The starting design is a nanobody (VHH) modelled against a bacterial four helix bundle protein, with all three CDR loops meeting a patch of helices and adjoining loops.

Target sequence: MAKINSFEEINAWKESRDFNKAIYELTNRGDFEKDFDLKRQIRRASVSISSNIAEGFERNTNREFIHFLYVSKASAGEVRSQLYLALDLGYLEKEEFIILKEKIENISKMLSGFIKYLDN

Starting design: AVQLQASGGGFVQPGGSLRLSCAASGFTISNNNMGWFRQAPGKEREFVSYILSYEGSLYYADSVKGRFTISRDNSKNTVYLQMNSLRAEDTATYYCAKIRLLSFSRLRVTVDYWGQGTQVTVSS

A model of the two together, with the target as the first chain:
């Protein structure tokens, strides 16, 4: 059996990888870096997006994969909520918030599209 | 009704090239996973290449990698298999198919519809 597909090729995973880097850069900056609780929470939720894509991919069936993709989508929602809090606390500027919010919303749309494809 | 019409087979010398075509009707190839399979005399039908609707992802059997290229033309609702550097062991009846993924990660498929075969004969 020729297996040549890997989770690194999945666009939602690629985007979530880049997003993780952005969250770590953001949370190492200024007053955000000193808020250990929110920093830990948002990093965990962000990493969960990419981790669950990878874990679901390594499962044996599309049904299992879809389950993990829904977990990734839920984690994307959690990050989006936490970005509003970070904005309210002054940890990032409005323009930065808009950019990150659009990125996480795009990741969520990618996950939904991939779920529909797998469920086909 | 779903139909898959494969064509482009023939006789060719080792090292030569052929392009197979598979015209689909009754469904849209751009929204579906498609594949090429082949069956040599006395052997089981085997996977040659897949083209998936997800991102247009392409897959090849190890025996044909670097020599065969799958592609599609959505405006003609047609899938192609460009076969280069042909060898005697490529001699087979080639079938196009509409496939469905049972597992994306394992590339496990089932065939929803088989096309009629087209014969490729590579002889010295």
């Amino acid at each position: 059996m020729a297996k040549i597909n890997s989770f690194e090729e999945i666009n939602a995973w690629k985007e979530s990888r880049d997003f993780n880097k952005a969250i770590y850069e953001l949370t190492n900056r200024g007053d955000f870096e000193k808020d250990f609780d929110l920093k830990r929470q948002i990093r965990r939720a962000s990493v969960s997006i990419s981790s669950n894509i990878a874990e679901g991919f390594e499962r044996n069936t599309n049904r299992e994969f879809i389950h993990f993709l829904y977990v990734s989508k839920a984690s994307a929602g959690e990050v989006r909520s936490q970005l509003y809090l970070a904005l309210d606390l002054g940890y990032l500027e409005k323009e930065e918030f808009i950019i990150l919010k659009e990125k996480i919303e795009n990741i969520s749309k990618m996950l939904s599209g991939f779920i529909k494809y797998l469920d086909n | 009704a779903v139909q898959l019409q494969a064509s482009g087979g023939g006789f060719v010398q080792p090292g030569g090239s052929l392009r197979l075509s598979c015209a689909a009707s009754g469904f849209t190839i751009s929204n579906n996973n498609m594949g090429w399979f082949r069956q040599a005399p006395g052997k089981e039908r085997e996977f040659v290449s897949y083209i998936l609707s997800y991102e247009g992802s392409l897959y090849y059997a190890d025996s044909v990698k670097g020599r065969f290229t799958i592609s599609r033309d959505n405006s003609k609702n047609t899938v192609y298999l460009q076969m280069n550097s042909l060898r005697a062991e490529d001699t087979a009846t080639y079938y196009c198919a509409k496939i469905r993924l049972l597992s994306f990660s394992r590339l496990r498929v089932t065939v929803d519809y088989w096309g009629q075969g087209t014969q490729v004969t590579v002889s010295s």

Residues are numbered sequentially along each chain, not by an antibody scheme. The binder's CDR1 reaches target Tyr117, CDR2 spans target Ile4, Asn11 and Phe114, and CDR3 follows the target from Phe57 to Asn62. All structures and outcomes described here are a structural model's predictions, plausible but unverified by experiment. Each mutant is made from the best binder design so far, called the parent sequence, and compared with it.

## Mutant 1

Binder Tyr59 contacts target Ile4 and Asn5, Leu101 rests on target Tyr117, and Leu107 grazes target Ile4. Binder Phe104 nestles among target Phe57, Phe114, Tyr117 and Leu118. What follows from p.Tyr59Gln, p.Leu101Tyr, p.Phe104Tyr and p.Leu107Phe?

The mutant is expected to be a weaker binder, and it cannot be placed reliably on the target. A hydroxyl at position 104 may suit its greasy surroundings poorly, though any of the four mutations could be responsible.

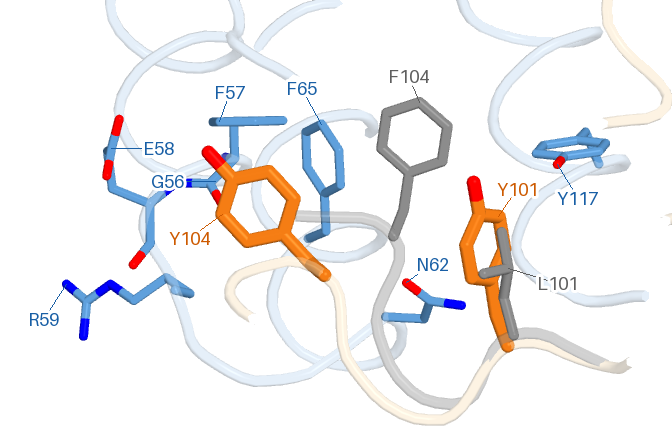
Binder p.Phe104Tyr and p.Leu101Tyr are overlaid on the parent's pose, with old side chains gray, new ones orange, and target residues, including Phe57 and Tyr117, blue. Each close-up shows one of several predicted models, with close polar atoms joined by dashes; the text follows the consensus of the predictions, so the two can differ.

## Mutant 2

Binder Leu107 only brushes target Ile4. What does p.Leu107Trp do alone?

It makes the design inferior by the score. No dependable pose emerges, so it is only a guess that the bulky indole fits badly near the target's N-terminus.

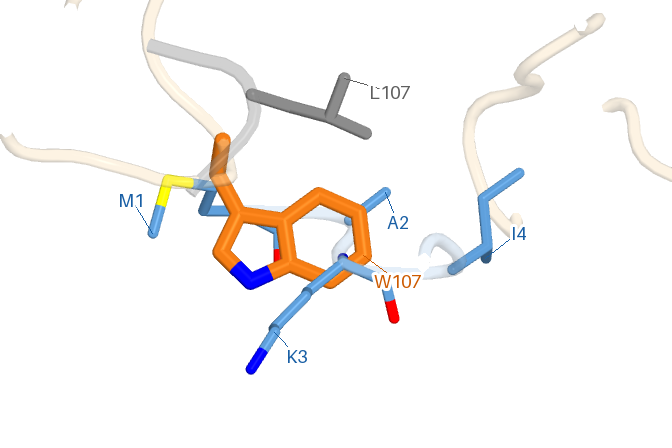
Binder p.Leu107Trp is overlaid on the parent's pose near target Lys3 and Ile4.

## Mutant 3

Binder Tyr54 lies against target Phe114 and Tyr117 and hydrogen-bonds to the target's Asn11 backbone, while binder Arg106 bonds to target Glu58 and Asn60. Binder Asn31 and Leu107 skim target Asn120 and Ile4, respectively. How do p.Asn31Gln, p.Tyr54Val, p.Arg106Ser and p.Leu107Ile fare?

A weaker binder is expected, with an uncertain placement. The short valine and serine may fail to reach their predecessors' partners.

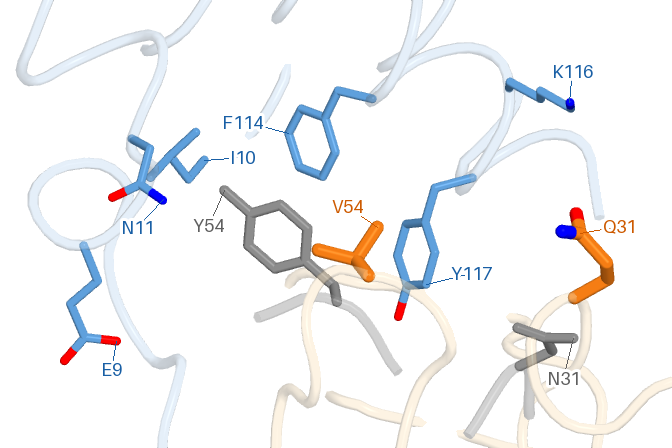
Binder p.Tyr54Val and p.Asn31Gln appear with target Asn11, Phe114 and Tyr117.

## Mutant 4

Hydrogen bonds join binder Asn33 to target Tyr117, binder Ser103 to the target's Asn60 backbone, and binder Ser105 to the target's Phe57 and Arg59 backbone. Binder Leu107 grazes target Ile4. What comes of p.Asn33Ala, p.Ser103Met, p.Ser105Trp and p.Leu107Met?

By the score, this mutant is inferior, and its pose is unresolved. Replacing three small polar side chains with hydrophobic ones probably sacrifices their hydrogen bonds.

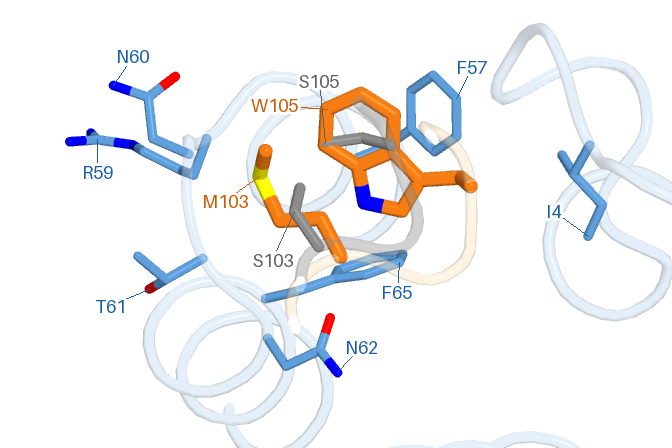
Binder p.Ser105Trp and p.Ser103Met appear with target Phe57, Arg59 and Asn60.

## Mutant 5

Binder Leu102 makes faint contact with target Asn62. What is the effect of p.Leu102Pro?

The result is expected to be a weaker binder and has no trustworthy pose. Proline restricts the backbone and lacks an amide hydrogen, either of which could disturb CDR3 here.

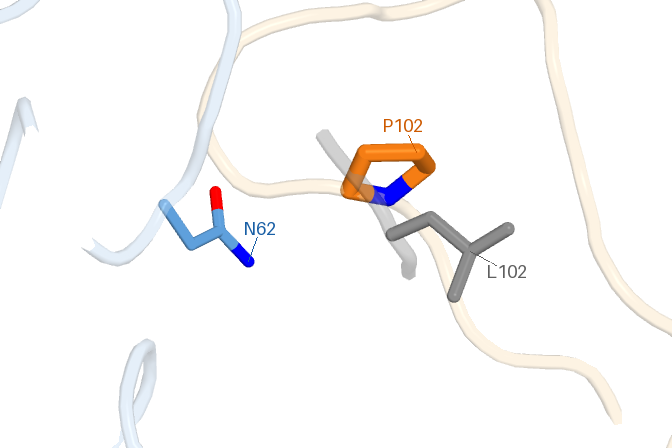
Binder p.Leu102Pro is overlaid on the parent's pose beside target Asn62.

## Mutant 6

In CDR1, binder Asn33 hydrogen-bonds to target Tyr117. How does p.Asn33Asp compare?

It is far superior by the score and enters the parent sequence. Asp33 keeps the bond and also presses against the tyrosine, perhaps because a carboxylate is a better acceptor for the phenolic hydroxyl. Binder Leu101 trades its contact with target Tyr117 for a backbone bond to target Asn62, and binder Phe104 reaches target Ile10.

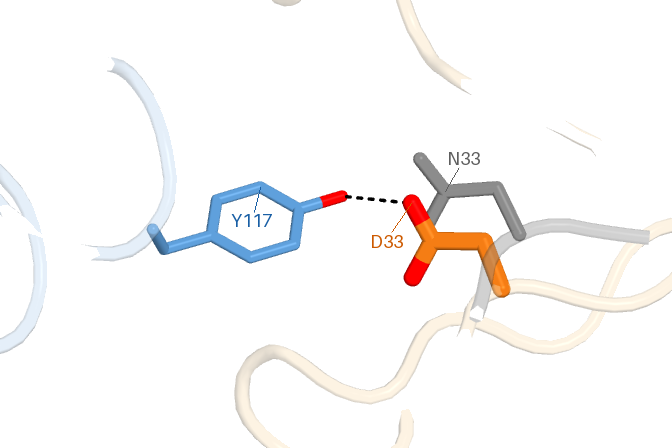
Binder p.Asn33Asp is shown with target Tyr117.

## Mutant 7

Binder Tyr54 leans on target Phe114 and Tyr117, while binder Tyr59 now lacks a steady partner. Binder Leu101 and Ser105 bond to target Asn62 and Phe57, respectively. What happens with p.Tyr54Asp, p.Tyr59Lys, p.Leu101Ser and p.Ser105Met?

This is expected to be a much weaker binder, with no reliable placement. A charge at position 54, facing two aromatic rings, is one plausible cause.

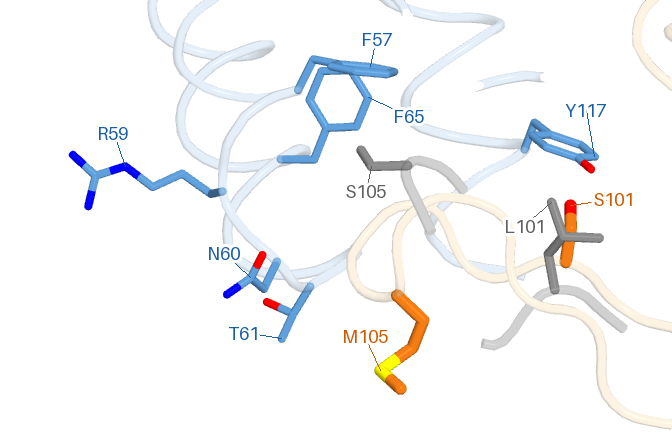
Binder p.Ser105Met and p.Leu101Ser are overlaid on the parent's pose near target Phe57 and Tyr117.

## Mutant 8

Binder Ser103 and Arg106 both hydrogen-bond to target Asn60, while binder Leu52 and Arg100 skim target Tyr117 and Asn120, respectively. Where do p.Leu52Ile, p.Arg100Asn, p.Ser103His and p.Arg106Thr lead?

They give a design far inferior by the score. Its pose is uncertain, but changing both partners of target Asn60 may loosen the hold on that loop.

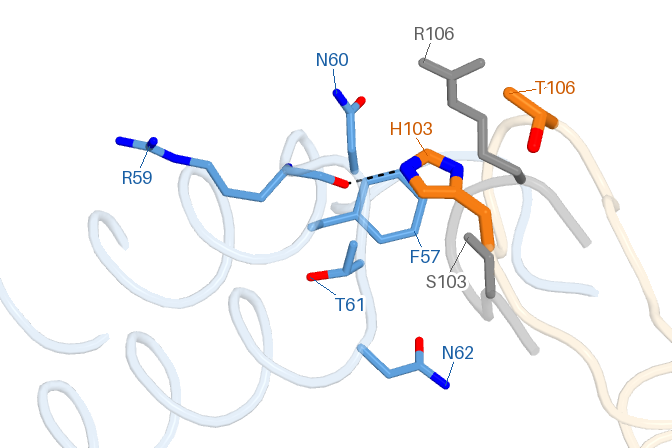
Binder p.Ser103His and p.Arg106Thr appear with target Arg59, Asn60 and Asn62.

## Mutant 9

In CDR2, binder Ser57 has no lasting target contact. What does p.Ser57Leu do?

The score is essentially unchanged, and the parent sequence stays. Leucine finds no steady partner either, which probably explains the tie.

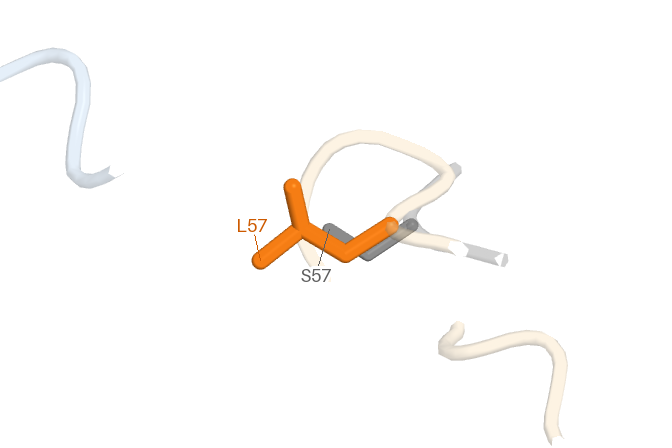
Binder p.Ser57Leu is shown with no target residue near enough to draw.

## Mutant 10

Binder Arg100 and Leu102 brush target Asn120 and Asn62, respectively. The backbone of binder Leu101 bonds to target Asn62, and binder Ser103 bonds to the target's Asn60 backbone. How do p.Arg100Lys, p.Leu101Ile, p.Leu102Val and p.Ser103Asn fare?

The mutant is expected to be a stronger binder, and all four mutations carry forward. The backbone bond to target Asn62 passes to Val102, and Asn103 keeps the bond to target Asn60. Lys100 and Ile101 make only light contact. CDR3 may settle more comfortably, but no single mutation can be credited.

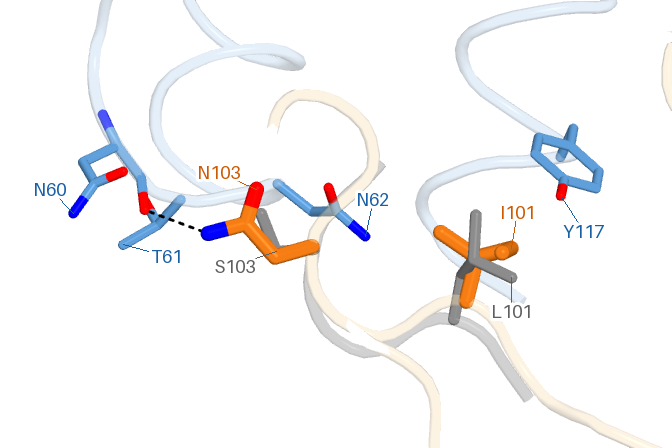
Binder p.Ser103Asn and p.Leu101Ile appear with target Asn60, Asn62 and Tyr117.

## Mutant 11

Binder Asp33 sits against target Tyr117 and hydrogen-bonds to it. What follows from p.Asp33Thr?

A much weaker binder is expected. Thr33 scarcely meets the tyrosine, and binder Ser105 loses its bond to the target's Phe57 backbone. Threonine, neutral and with a shorter polar reach, seems unable to replace the carboxylate.

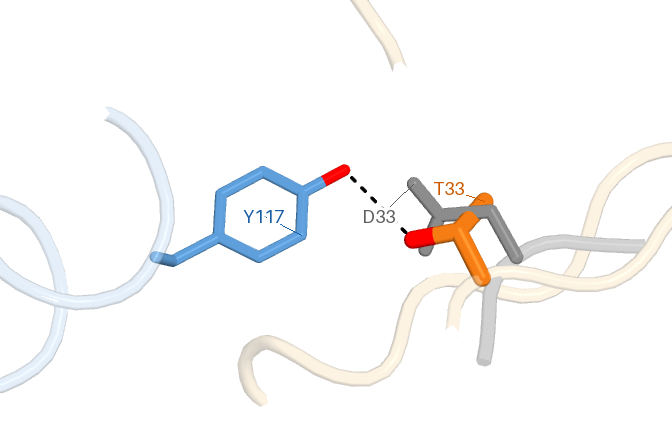
Binder p.Asp33Thr is shown with target Tyr117.

## Mutant 12

Binder Tyr54 rests on target Phe114 and Tyr117. Binder Tyr59, Ser105 and Leu107 now all contact target Asn5, and the serine also bonds to the target's Phe57 backbone. What comes of p.Tyr54Phe, p.Tyr59His, p.Ser105Leu and p.Leu107Thr?

The combination is inferior by the score. Phe54 keeps both aromatic partners, while His59 and Thr107 meet target Ile4. Leu105 lies against target Phe57, Phe65 and the loop between them but lacks serine's hydrogen bonds. The added packing may not repay the lost polar contacts.

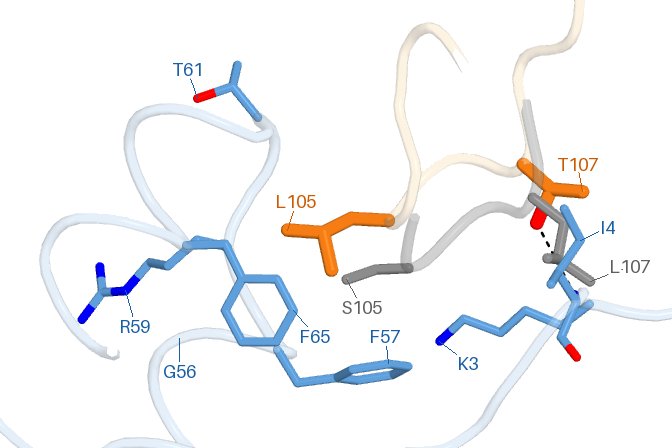
Binder p.Ser105Leu and p.Leu107Thr appear with target Ile4, Phe57 and Phe65.

## Mutant 13

Binder Leu52 grazes target Tyr117, and binder Tyr54 covers target Phe114 and Tyr117. Binder Asn103 bonds to target Asn60, and binder Leu107 rests on target Asn5. What happens with p.Leu52Met, p.Tyr54Phe, p.Asn103Arg and p.Leu107Asn?

The design is expected to be a far weaker binder, and its placement is unclear. Arginine may be too large at position 103, although the other mutations could contribute.

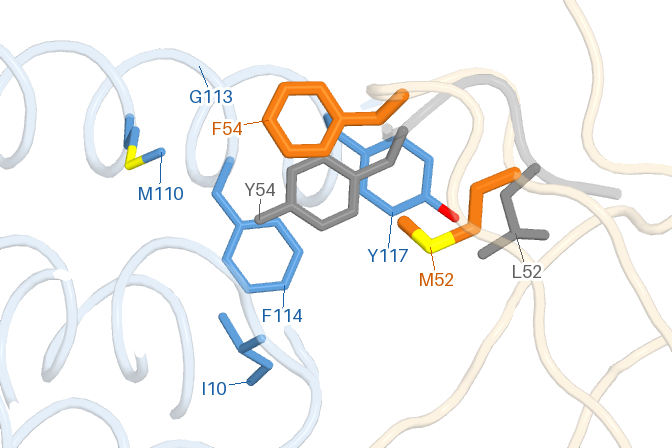
Binder p.Tyr54Phe and p.Leu52Met appear with target Ile10, Phe114 and Tyr117.

## Mutant 14

Binder Phe104 sits among target Ile10, Phe57, Phe114, Tyr117 and Leu118, its backbone bonded to target Asn5 and Asn62. How does p.Phe104Glu compare?

By the score it is far inferior, and no reliable pose remains. Glutamate probably both forfeits the ring's packing and resists burial, since a nonpolar pocket cannot replace the water around its charge.

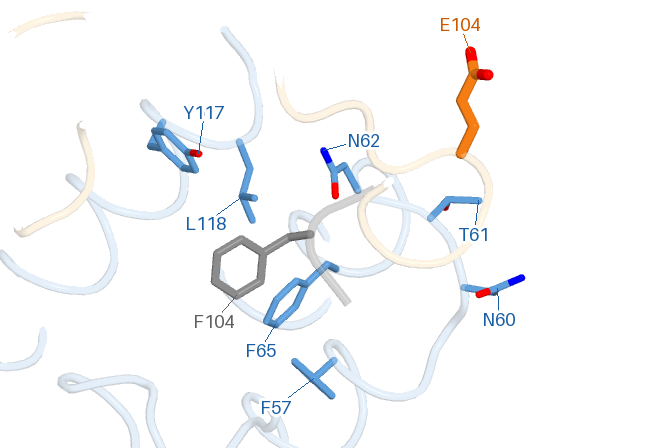
Binder p.Phe104Glu is overlaid on the parent's pose among target Phe57, Phe65, Tyr117 and Leu118.

## Mutant 15

Binder Tyr54 lies against target Phe114 and Tyr117, whereas binder Ser57, Leu58 and Arg108 have no consistent target partners. Where do p.Tyr54Ile, p.Ser57Leu, p.Leu58Thr and p.Arg108Glu lead?

A stronger binder is expected, and all four join the parent sequence. Ile54 keeps both aromatic contacts, Leu57 brushes target Glu9 and Phe114, and Thr58 and Glu108 remain unengaged. Binder Glu55 now rests on target Ile10 and exchanges its earlier bond to target Asn11 for bonds to the target's Asn11 and Ala12 backbone. A smaller neighbour at position 54 may allow this shift, though that mutation is not isolated.

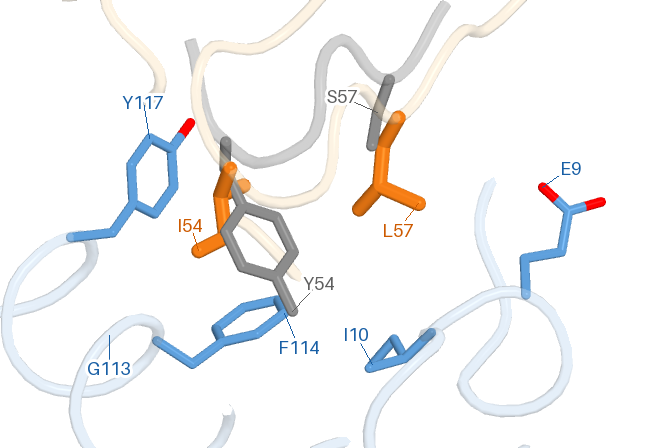
Binder p.Tyr54Ile and p.Ser57Leu appear with target Glu9, Phe114 and Tyr117.

## Mutant 16

Binder Ile101 now rests on target Tyr117, which binder Leu52 grazes. Binder Leu57 skims target Glu9 and Phe114, and binder Asn103 bonds to the target's Asn60 backbone. What results from p.Leu52Tyr, p.Leu57Met, p.Ile101Met and p.Asn103Gln?

This mutant is far inferior by the score. Gln103 keeps the backbone bond, but both methionines make only slight contact. Tyr52 bonds to target Asn5 while binder Tyr59 loses that partner, and binder Glu55 releases target Ala12. The larger residue at position 52 may unsettle CDR2, though the contacts do not clearly explain so large a drop.

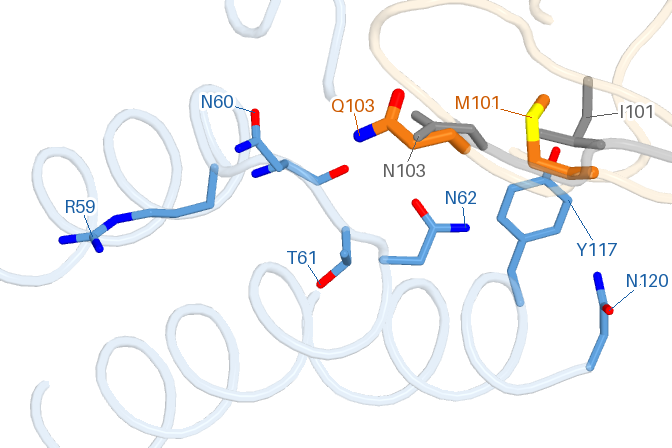
Binder p.Asn103Gln and p.Ile101Met appear with target Asn60, Asn62 and Tyr117.

## Mutant 17

Binder Ile54 and Ile101 both meet target Tyr117, the former also touching target Phe114. Binder Lys100 brushes target Asn120, and binder Ile29 has no steady contact. How do p.Ile29Val, p.Ile54Tyr, p.Lys100Arg and p.Ile101Leu fare?

The mutant is expected to be a weaker binder. Tyr54 and Leu101 preserve the packing, while Val29 and Arg100 have no stable target partners. Binder Glu55 regains its earlier bond to target Asn11 but loses target Ile10, Ala12 and Phe114. This supports, without proving, the idea that isoleucine at position 54 helps by accommodating its neighbour.

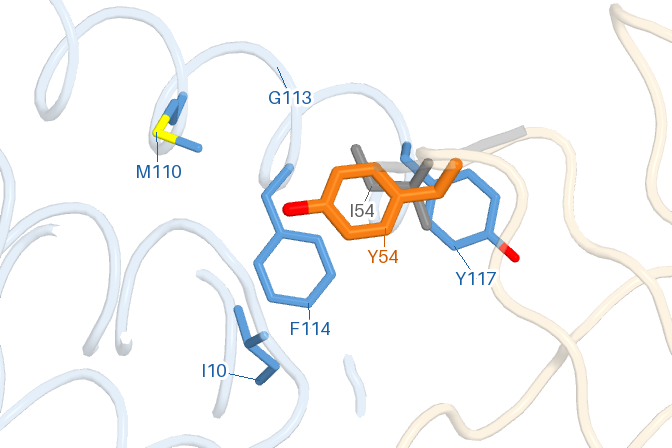
Binder p.Ile54Tyr is shown with target Ile10, Phe114 and Tyr117.

## What the target favors

Mutant 15 is the best overall, far superior to the start by the score and with a confidently predicted interface. It carries p.Asn33Asp, p.Tyr54Ile, p.Ser57Leu, p.Leu58Thr, p.Arg100Lys, p.Leu101Ile, p.Leu102Val, p.Ser103Asn and p.Arg108Glu.

Final design: AVQLQASGGGFVQPGGSLRLSCAASGFTISNNDMGWFRQAPGKEREFVSYILSIEGLTYYADSVKGRFTISRDNSKNTVYLQMNSLRAEDTATYYCAKIKIVNFSRLEVTVDYWGQGTQVTVSS

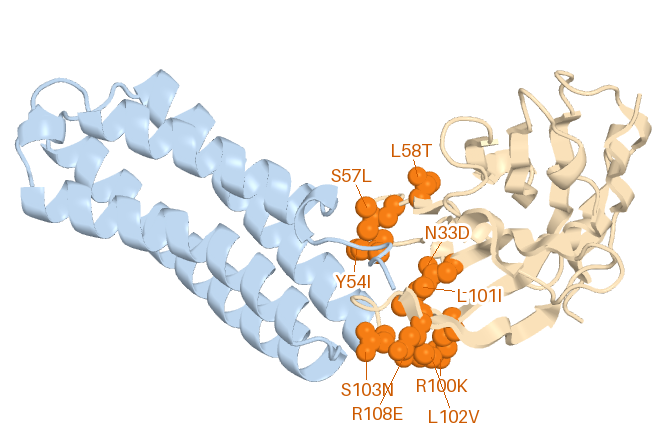
The final complex shows the target in pale blue and the binder in pale orange, with side chains that differ from the start as orange spheres.

The predictions favor a hydrophobic center, with binder Phe104 among target Ile10, Phe57, Phe65, Phe114 and Leu118, and binder Ile54 and Ile101 against target Tyr117. They also favor aspartate at binder position 33 as that tyrosine's hydrogen-bond partner. Single mutations give the clearest evidence for positions 33 and 104.

Around this center, the predictions favor polar side chains that reach the target's backbone: binder Glu55 at target Asn11 and Ala12, and the compact binder Asn103 and Ser105 at target Asn60 and Phe57. Binder Tyr59 and Leu107 cover target Asn5 and Ile4.

In the binder, they disfavor glutamate at 104, threonine at 33, proline at 102 and tryptophan at 107. Bulky residues at 103 or 105 and a charge at 54 also look unfavorable, although that evidence comes only from combined mutations.